# Tuning a nanobody against a Cellulomonas marina regulator

A small alanine sits on one helix of the sensory transduction regulator from Cellulomonas marina, with charged residues close by. Our starting nanobody covers this helix and runs its CDR3 loop along a neighbouring strand.

Target sequence: MARISTVSAEDVARSSDAVARSFVEESPAGWVSAELVYLELGKTGEMRAFTTGPDGRTVRVKMPMSTVDAFDSLRAAMFRPGEGAWFTATCRISAERRVSFNFDFDSEPAFSSEISLGHVLEEMQTYPRDDAHTPVWLADRLVAAREWEQRV

Starting nanobody: QVQLVESGGGLVQPGGSLRLSCAASGFTYPFYVMGWYRQAPGKQRELVARFFSGGSTEYADSVKGRFTISGDNAKNTVYLQMNSLKPEDTAVYYCNAYELNFDGNATLVIYWGQGTQVTVSS

A model of the two together, with the target as the first chain:
């Protein structure tokens, strides 16, 4: 299938199932839908989880550690040599048992704190990208990170 | 609009056989993964079998050697042949399907059917 990359279908299926299942099993009950946001760059990550009840009220909840681990595994499973890994995943779980994911490979992840240049280097070491798959914001950060590394 | 339609459930005696079918419609591309899960009363939903678009399969240990998943990619249909059925196999069986699209940012959508009851009882 031309749209399917070289990633392992087995690993993607297992990891995506684990994200949804662990959240359903380990989060507080009583919601009808949920939105999970996971950001990673290098060895730093940020996660946000929200549940919406039958009355339409949305609350922020803690993402279970098992769900965080599953997102990390899913990121590794979706890595493509030369094309990198996604920076931001959004998982939506609905009452109709529909689960959907959106994976952003190119946009700068919206971390709440400034990302260190060391984390940018770590990202490229772990999940390398060729020039064609390196967005401008990341290329600029890499220039700054390599200059920083040379001065130390 | 994606729809998954299960069929083939029912009541069967221990040692008997059933064949479940799940037909998917509304997809633009062949499925990445289709599978069967089951949920017994008071228990969590559990994986039974997966059929991958490349032809490989995966089974829960509890059904290996008794159940066989197969698929027809041209029809977007998956089958579960269940032999040597036991009372412990009694559950609602759900079909699911994974749609993975790499056009632009990647999206993965997991669809579920409504379920079909399988009851193994003397």

All structures and effects here come from computation, not experiment. Residues are numbered sequentially along each chain, without an antibody numbering scheme. Each mutant is built from the working design, the best so far, and compared with it.

## The helix rim and the strand

Should the binder carry proline in place of Ser56, its predicted affinity will fall. This CDR2 serine hydrogen-bonds to the target's Glu10, whereas proline can only rest against it. Binder Arg50 also loses touch with target Ala13, so the stiffer loop may sit less well.

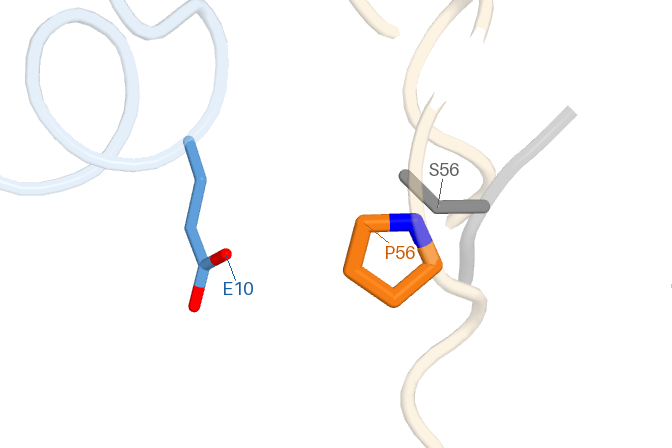
Proline in place of Ser56 beside Glu10, with the old side chain gray, the new one orange and target residues blue. The close-ups each come from a single predicted structure, whose polar contacts are dashed; the discussion ignores those that don't recur across predictions.

Probably, proline in place of Thr107 leaves the binder holding the target far less tightly, and no reliable complex emerges. The threonine only grazes target Phe101 and Asn102, but its CDR3 neighbours form backbone hydrogen bonds with that strand. Proline, which restricts the backbone and lacks an amide hydrogen, may disrupt the pairing.

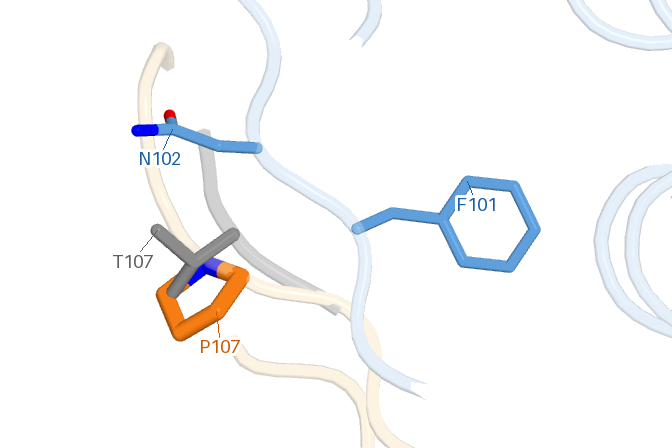
Proline in place of Thr107, with target Phe101 and Asn102.

Within the binder, phenylalanine in place of Ala106 decreases predicted affinity. The ring keeps alanine's packing and backbone hydrogen bond with target Phe103 and reaches Arg80 and Phe105 too. However, binder Asn105 loses its contacts with target Phe103 and Asp104, and binder Arg50 leaves Ala13.

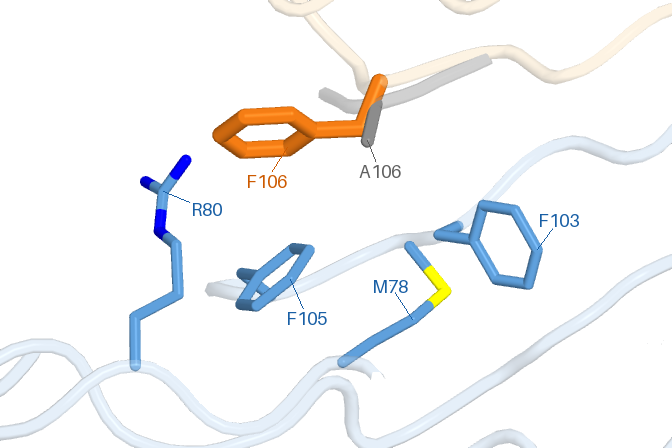
Phenylalanine in place of Ala106, with target Met78, Arg80, Phe103 and Phe105.

Putting isoleucine in place of Ala106 should make binding weaker. It preserves the hold on target Phe103 and adds Phe105, so the contacts offer no explanation. Perhaps this spot has little room beyond a methyl group.

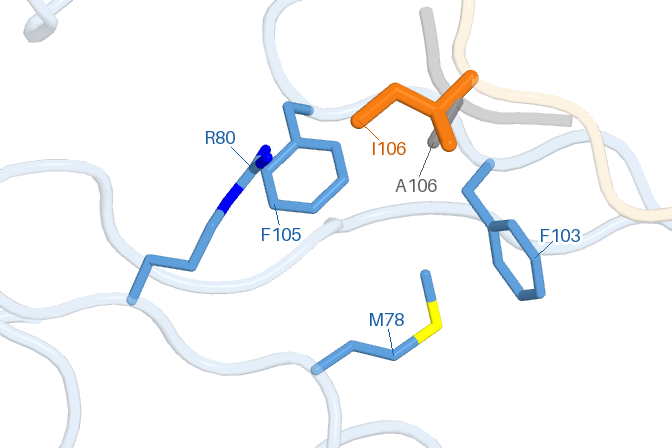
Isoleucine in place of Ala106, with target Met78, Arg80, Phe103 and Phe105.

## Across the helix face

Introduced into this binder, isoleucine in place of Tyr98 is a predicted improvement. Both CDR3 side chains pack against target Ala13, but now binder Tyr37 hydrogen-bonds to target Asp17, and binder Leu108 reaches target Ser16 and Phe103. A fully nonpolar residue may let its neighbours settle closer. This mutant becomes the working design.

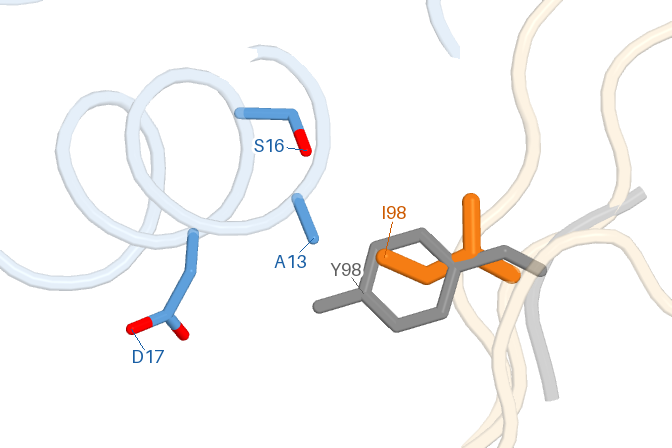
Isoleucine in place of Tyr98, with target Ala13, Ser16 and Asp17.

Should alanine be adopted in place of Arg50, the target is expected to be held more weakly. The CDR2 arginine forms a salt bridge with target Asp17, though it lies near the like-charged Arg14. Alanine makes no lasting contact, and binder Tyr37 loses its hydrogen bond, among other losses. The position seems to need enough length to reach the helix.

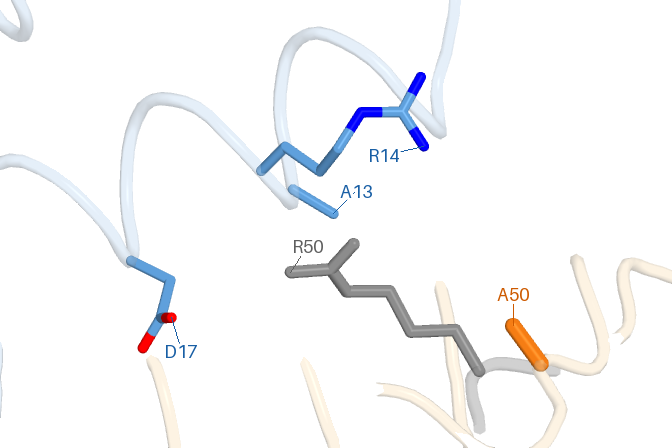
Alanine in place of Arg50, with target Ala13, Arg14 and Asp17.

Should the binder carry both lysine in place of Phe52 and histidine in place of Leu108, its predicted affinity will fall sharply, leaving no trustworthy pose. Phe52, in CDR2, covers target Ala9 and Glu10, while Leu108 lies against target Ser16, Phe101 and Phe103. Both mutations make a hydrophobic contact more polar, and either could be responsible.

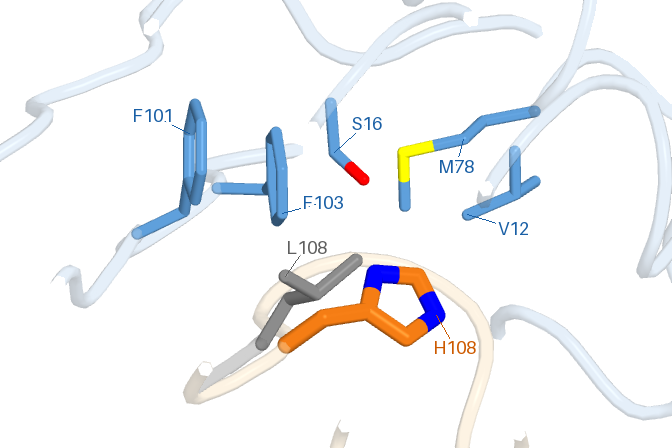
Histidine in place of Leu108, laid onto the earlier design's pose, with target Val12, Ser16, Met78, Phe101 and Phe103.

Probably, phenylalanine in place of Tyr32 leaves the binder gripping the target more tightly. This CDR1 ring touches target Ala9 and Val12 before and after, so the contacts do not show why. Shedding a hydroxyl may suit these nonpolar partners. The mutation joins Ile98 in the working design.

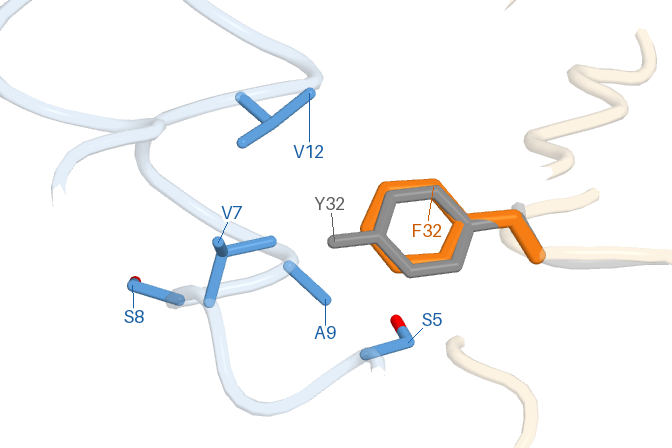
Phenylalanine in place of Tyr32, with target Ser5, Val7, Ser8, Ala9 and Val12.

Within the binder, tyrosine in place of Phe52 does not appreciably alter predicted affinity. The ring still covers target Ala9 and Glu10, and the hydroxyl finds no new partner. Phe52 stays.

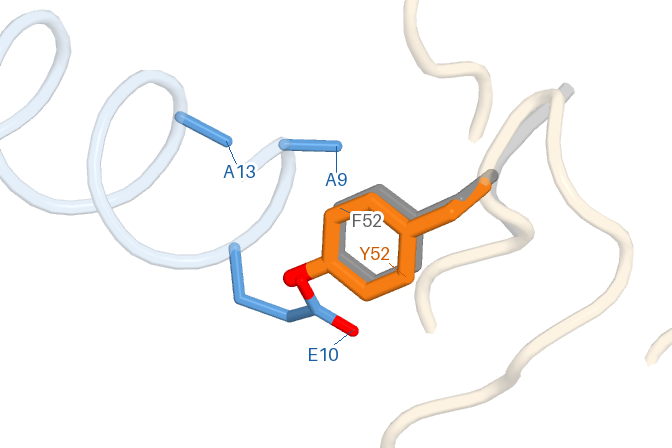
Tyrosine in place of Phe52, with target Ala9, Glu10 and Ala13.

## Between strand and helix

Putting serine in place of Thr107 should make binding little different. Both barely brush target Phe101, Asn102 and Phe103, suggesting that threonine's methyl group contributes little. The working design is unchanged.

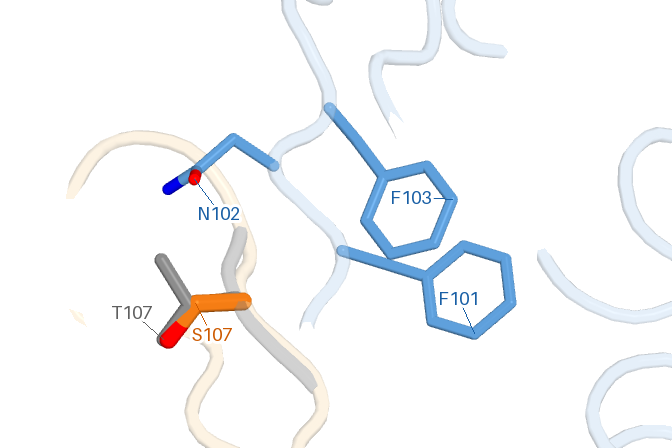
Serine in place of Thr107, with target Phe101, Asn102 and Phe103.

Introduced together, valine in place of Phe32 and lysine in place of Phe52 are a large predicted setback. Valine meets target Ile4 instead of Ala9 and Val12. Lysine gains a salt bridge with target Glu10 but abandons Ala9, and binder Arg50 loses Ala13 and Asp17. The new charge pair apparently cannot offset these losses, though we cannot divide the cost between the mutations.

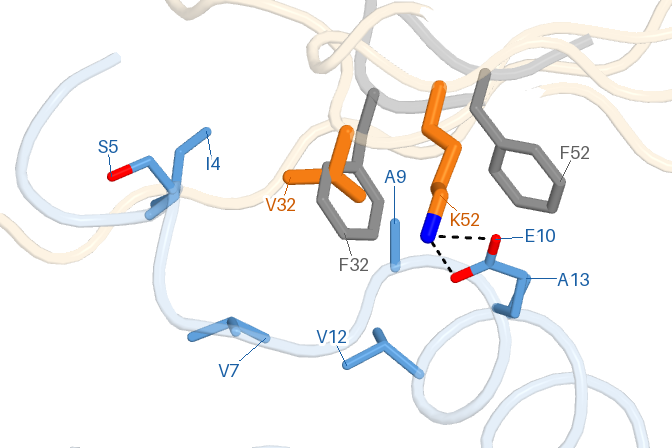
Valine in place of Phe32 and lysine in place of Phe52, with target Ile4, Ala9, Glu10, Val12 and Ala13.

Should phenylalanine in place of Ile98 and serine in place of Thr107 be adopted, the target is predicted to be held about equally tightly. Phenylalanine takes over the packing on target Ala13, and serine remains peripheral. Binder Arg50 slips off Ala13, and binder Phe102 off target Phe105. Since the serine alone is neutral, the ring looks roughly equivalent to isoleucine here. Neither mutation is kept.

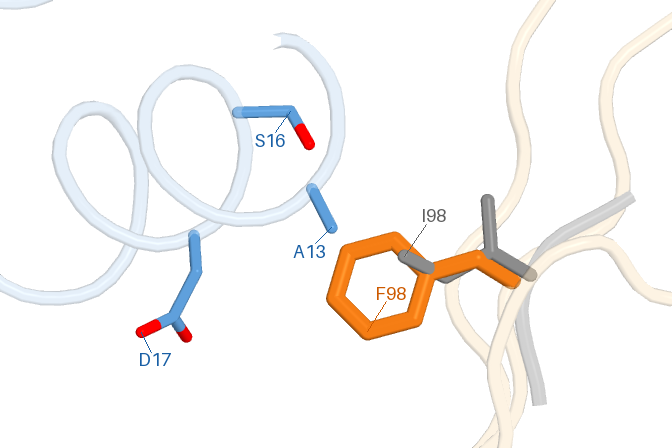
Phenylalanine in place of Ile98, with target Ala13, Ser16 and Asp17.

## The CDR3 turn

Should the binder carry proline in place of Ala106, its computed affinity will fall. The backbone hydrogen bond to target Phe103 survives and proline adds contact with target Phe105, but binder Phe102 and Asn105 both lose packing. All three larger replacements for this alanine fare worse, consistent with a tight fit.

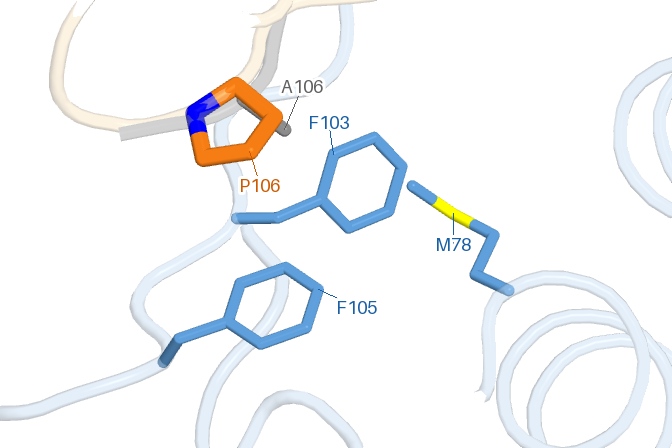
Proline in place of Ala106, with target Met78, Phe103 and Phe105.

Probably, glutamine in place of Asn105 leaves the binder attached about as tightly. Asparagine packs against target Phe103 and Asp104, which the longer amide only skims, while binder Ala106 picks up target Phe105. The changes may balance out, and Asn105 stays.

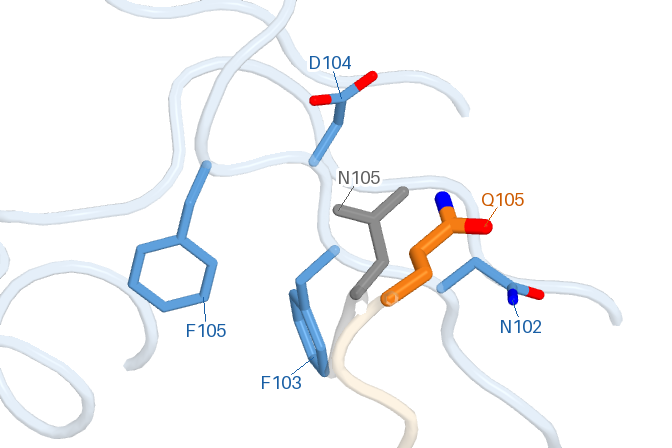
Glutamine in place of Asn105, with target Asn102, Phe103, Asp104 and Phe105.

## CDR2 and the helix

Within the binder, tryptophan in place of Phe52 decreases predicted affinity. The larger ring retains target Glu10 but loses Ala9, and binder Ser56 no longer hydrogen-bonds to Glu10. It may be too bulky to sit as phenylalanine does.

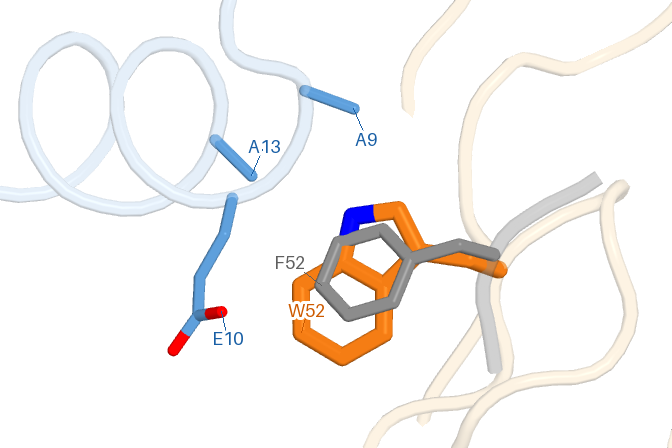
Tryptophan in place of Phe52, with target Ala9, Glu10 and Ala13.

Putting glutamine in place of Phe52 should make binding weaker. It retains target Ala9 but loses Glu10. Binder Ser56 loses its hydrogen bond, Arg50 loses its salt bridge, and Glu58 comes near the target's like-charged Glu10. A flexible amide seems a poor cover for this patch.

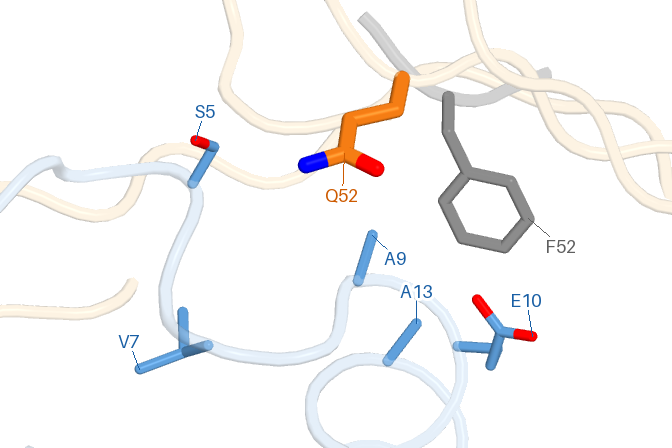
Glutamine in place of Phe52, with target Ser5, Val7, Ala9, Glu10 and Ala13.

Introduced into this binder, leucine in place of Phe52 is predicted to be roughly neutral. It gives up the same hydrogen bond and salt bridge as glutamine, yet touches both target Ala9 and Glu10, while binder Phe32 gains target Ile4. Covering both helix residues appears to matter more than being aromatic. Phe52 is retained.

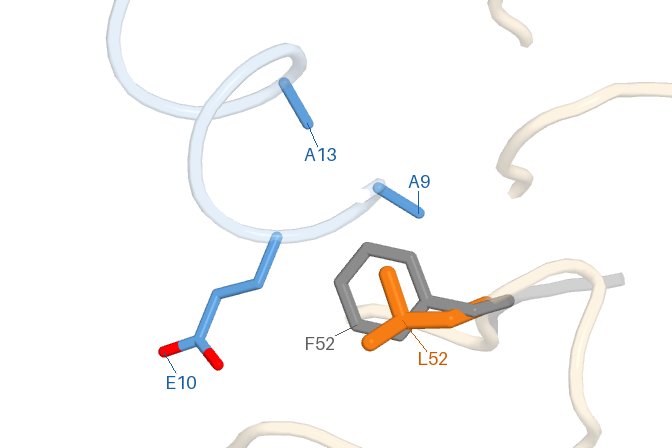
Leucine in place of Phe52, with target Ala9, Glu10 and Ala13.

Should tryptophan in place of Arg50 and phenylalanine in place of Ile98 be adopted, the target is expected to be held more tightly. Tryptophan spreads over target Ala13, Arg14 and Asp17, giving up the salt bridge but removing a positive charge beside Arg14. Phe98 adds Asp17 to its Ala13 contact, and binder Phe32 and Phe52 now reach Ala13 too. Phe98 brings no gain in the earlier double mutant, which points to tryptophan or the combination, but tryptophan is never tested alone. Both mutations are kept.

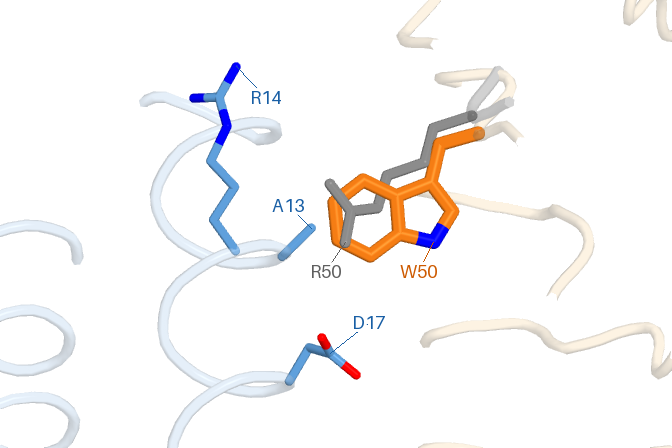
Tryptophan in place of Arg50, with target Ala13, Arg14 and Asp17.

## The complete interface

This last mutant is the best overall, with Phe32, Trp50 and Phe98 as its changes. It is predicted to bind far better than the starting nanobody, through a confidently modelled interface.

Final nanobody: QVQLVESGGGLVQPGGSLRLSCAASGFTYPFFVMGWYRQAPGKQRELVAWFFSGGSTEYADSVKGRFTISGDNAKNTVYLQMNSLKPEDTAVYYCNAFELNFDGNATLVIYWGQGTQVTVSS

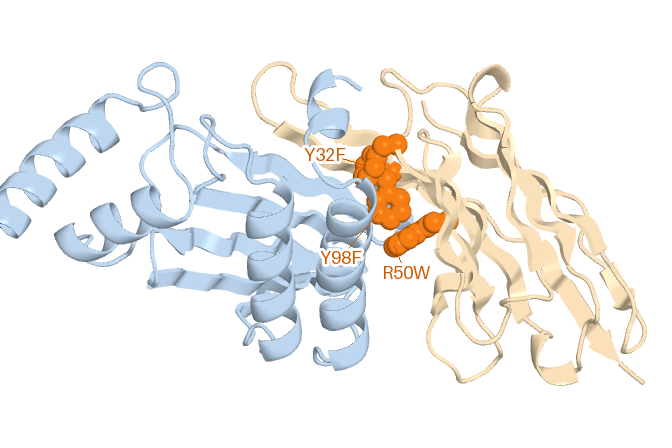
The final complex, with the target pale blue, the binder pale orange and the changed side chains as orange spheres.

On the helix, the predictions favor broad, largely nonpolar side chains converging on target Ala13: phenylalanine at binder position 32, and tryptophan at 50 paired with phenylalanine at 98. Position 52 does best with phenylalanine, tyrosine or leucine spanning target Ala9 and Glu10. Around this core, binder Tyr37, Ser56 and Glu58 supply polar contacts to target Asp17, Glu10 and Arg14, respectively.

Along the strand, they favor keeping the backbone hydrogen bonds from binder Ala106, Leu108 and Ile110 to target Phe103, Phe101 and Val99, with position 106 small. Positions 105 and 107 tolerate conservative swaps. They argue against proline at 56, 106 or 107, alanine at 50, and tryptophan or glutamine at 52. Lysine at 52 is also suspect, though it appears only in double mutants.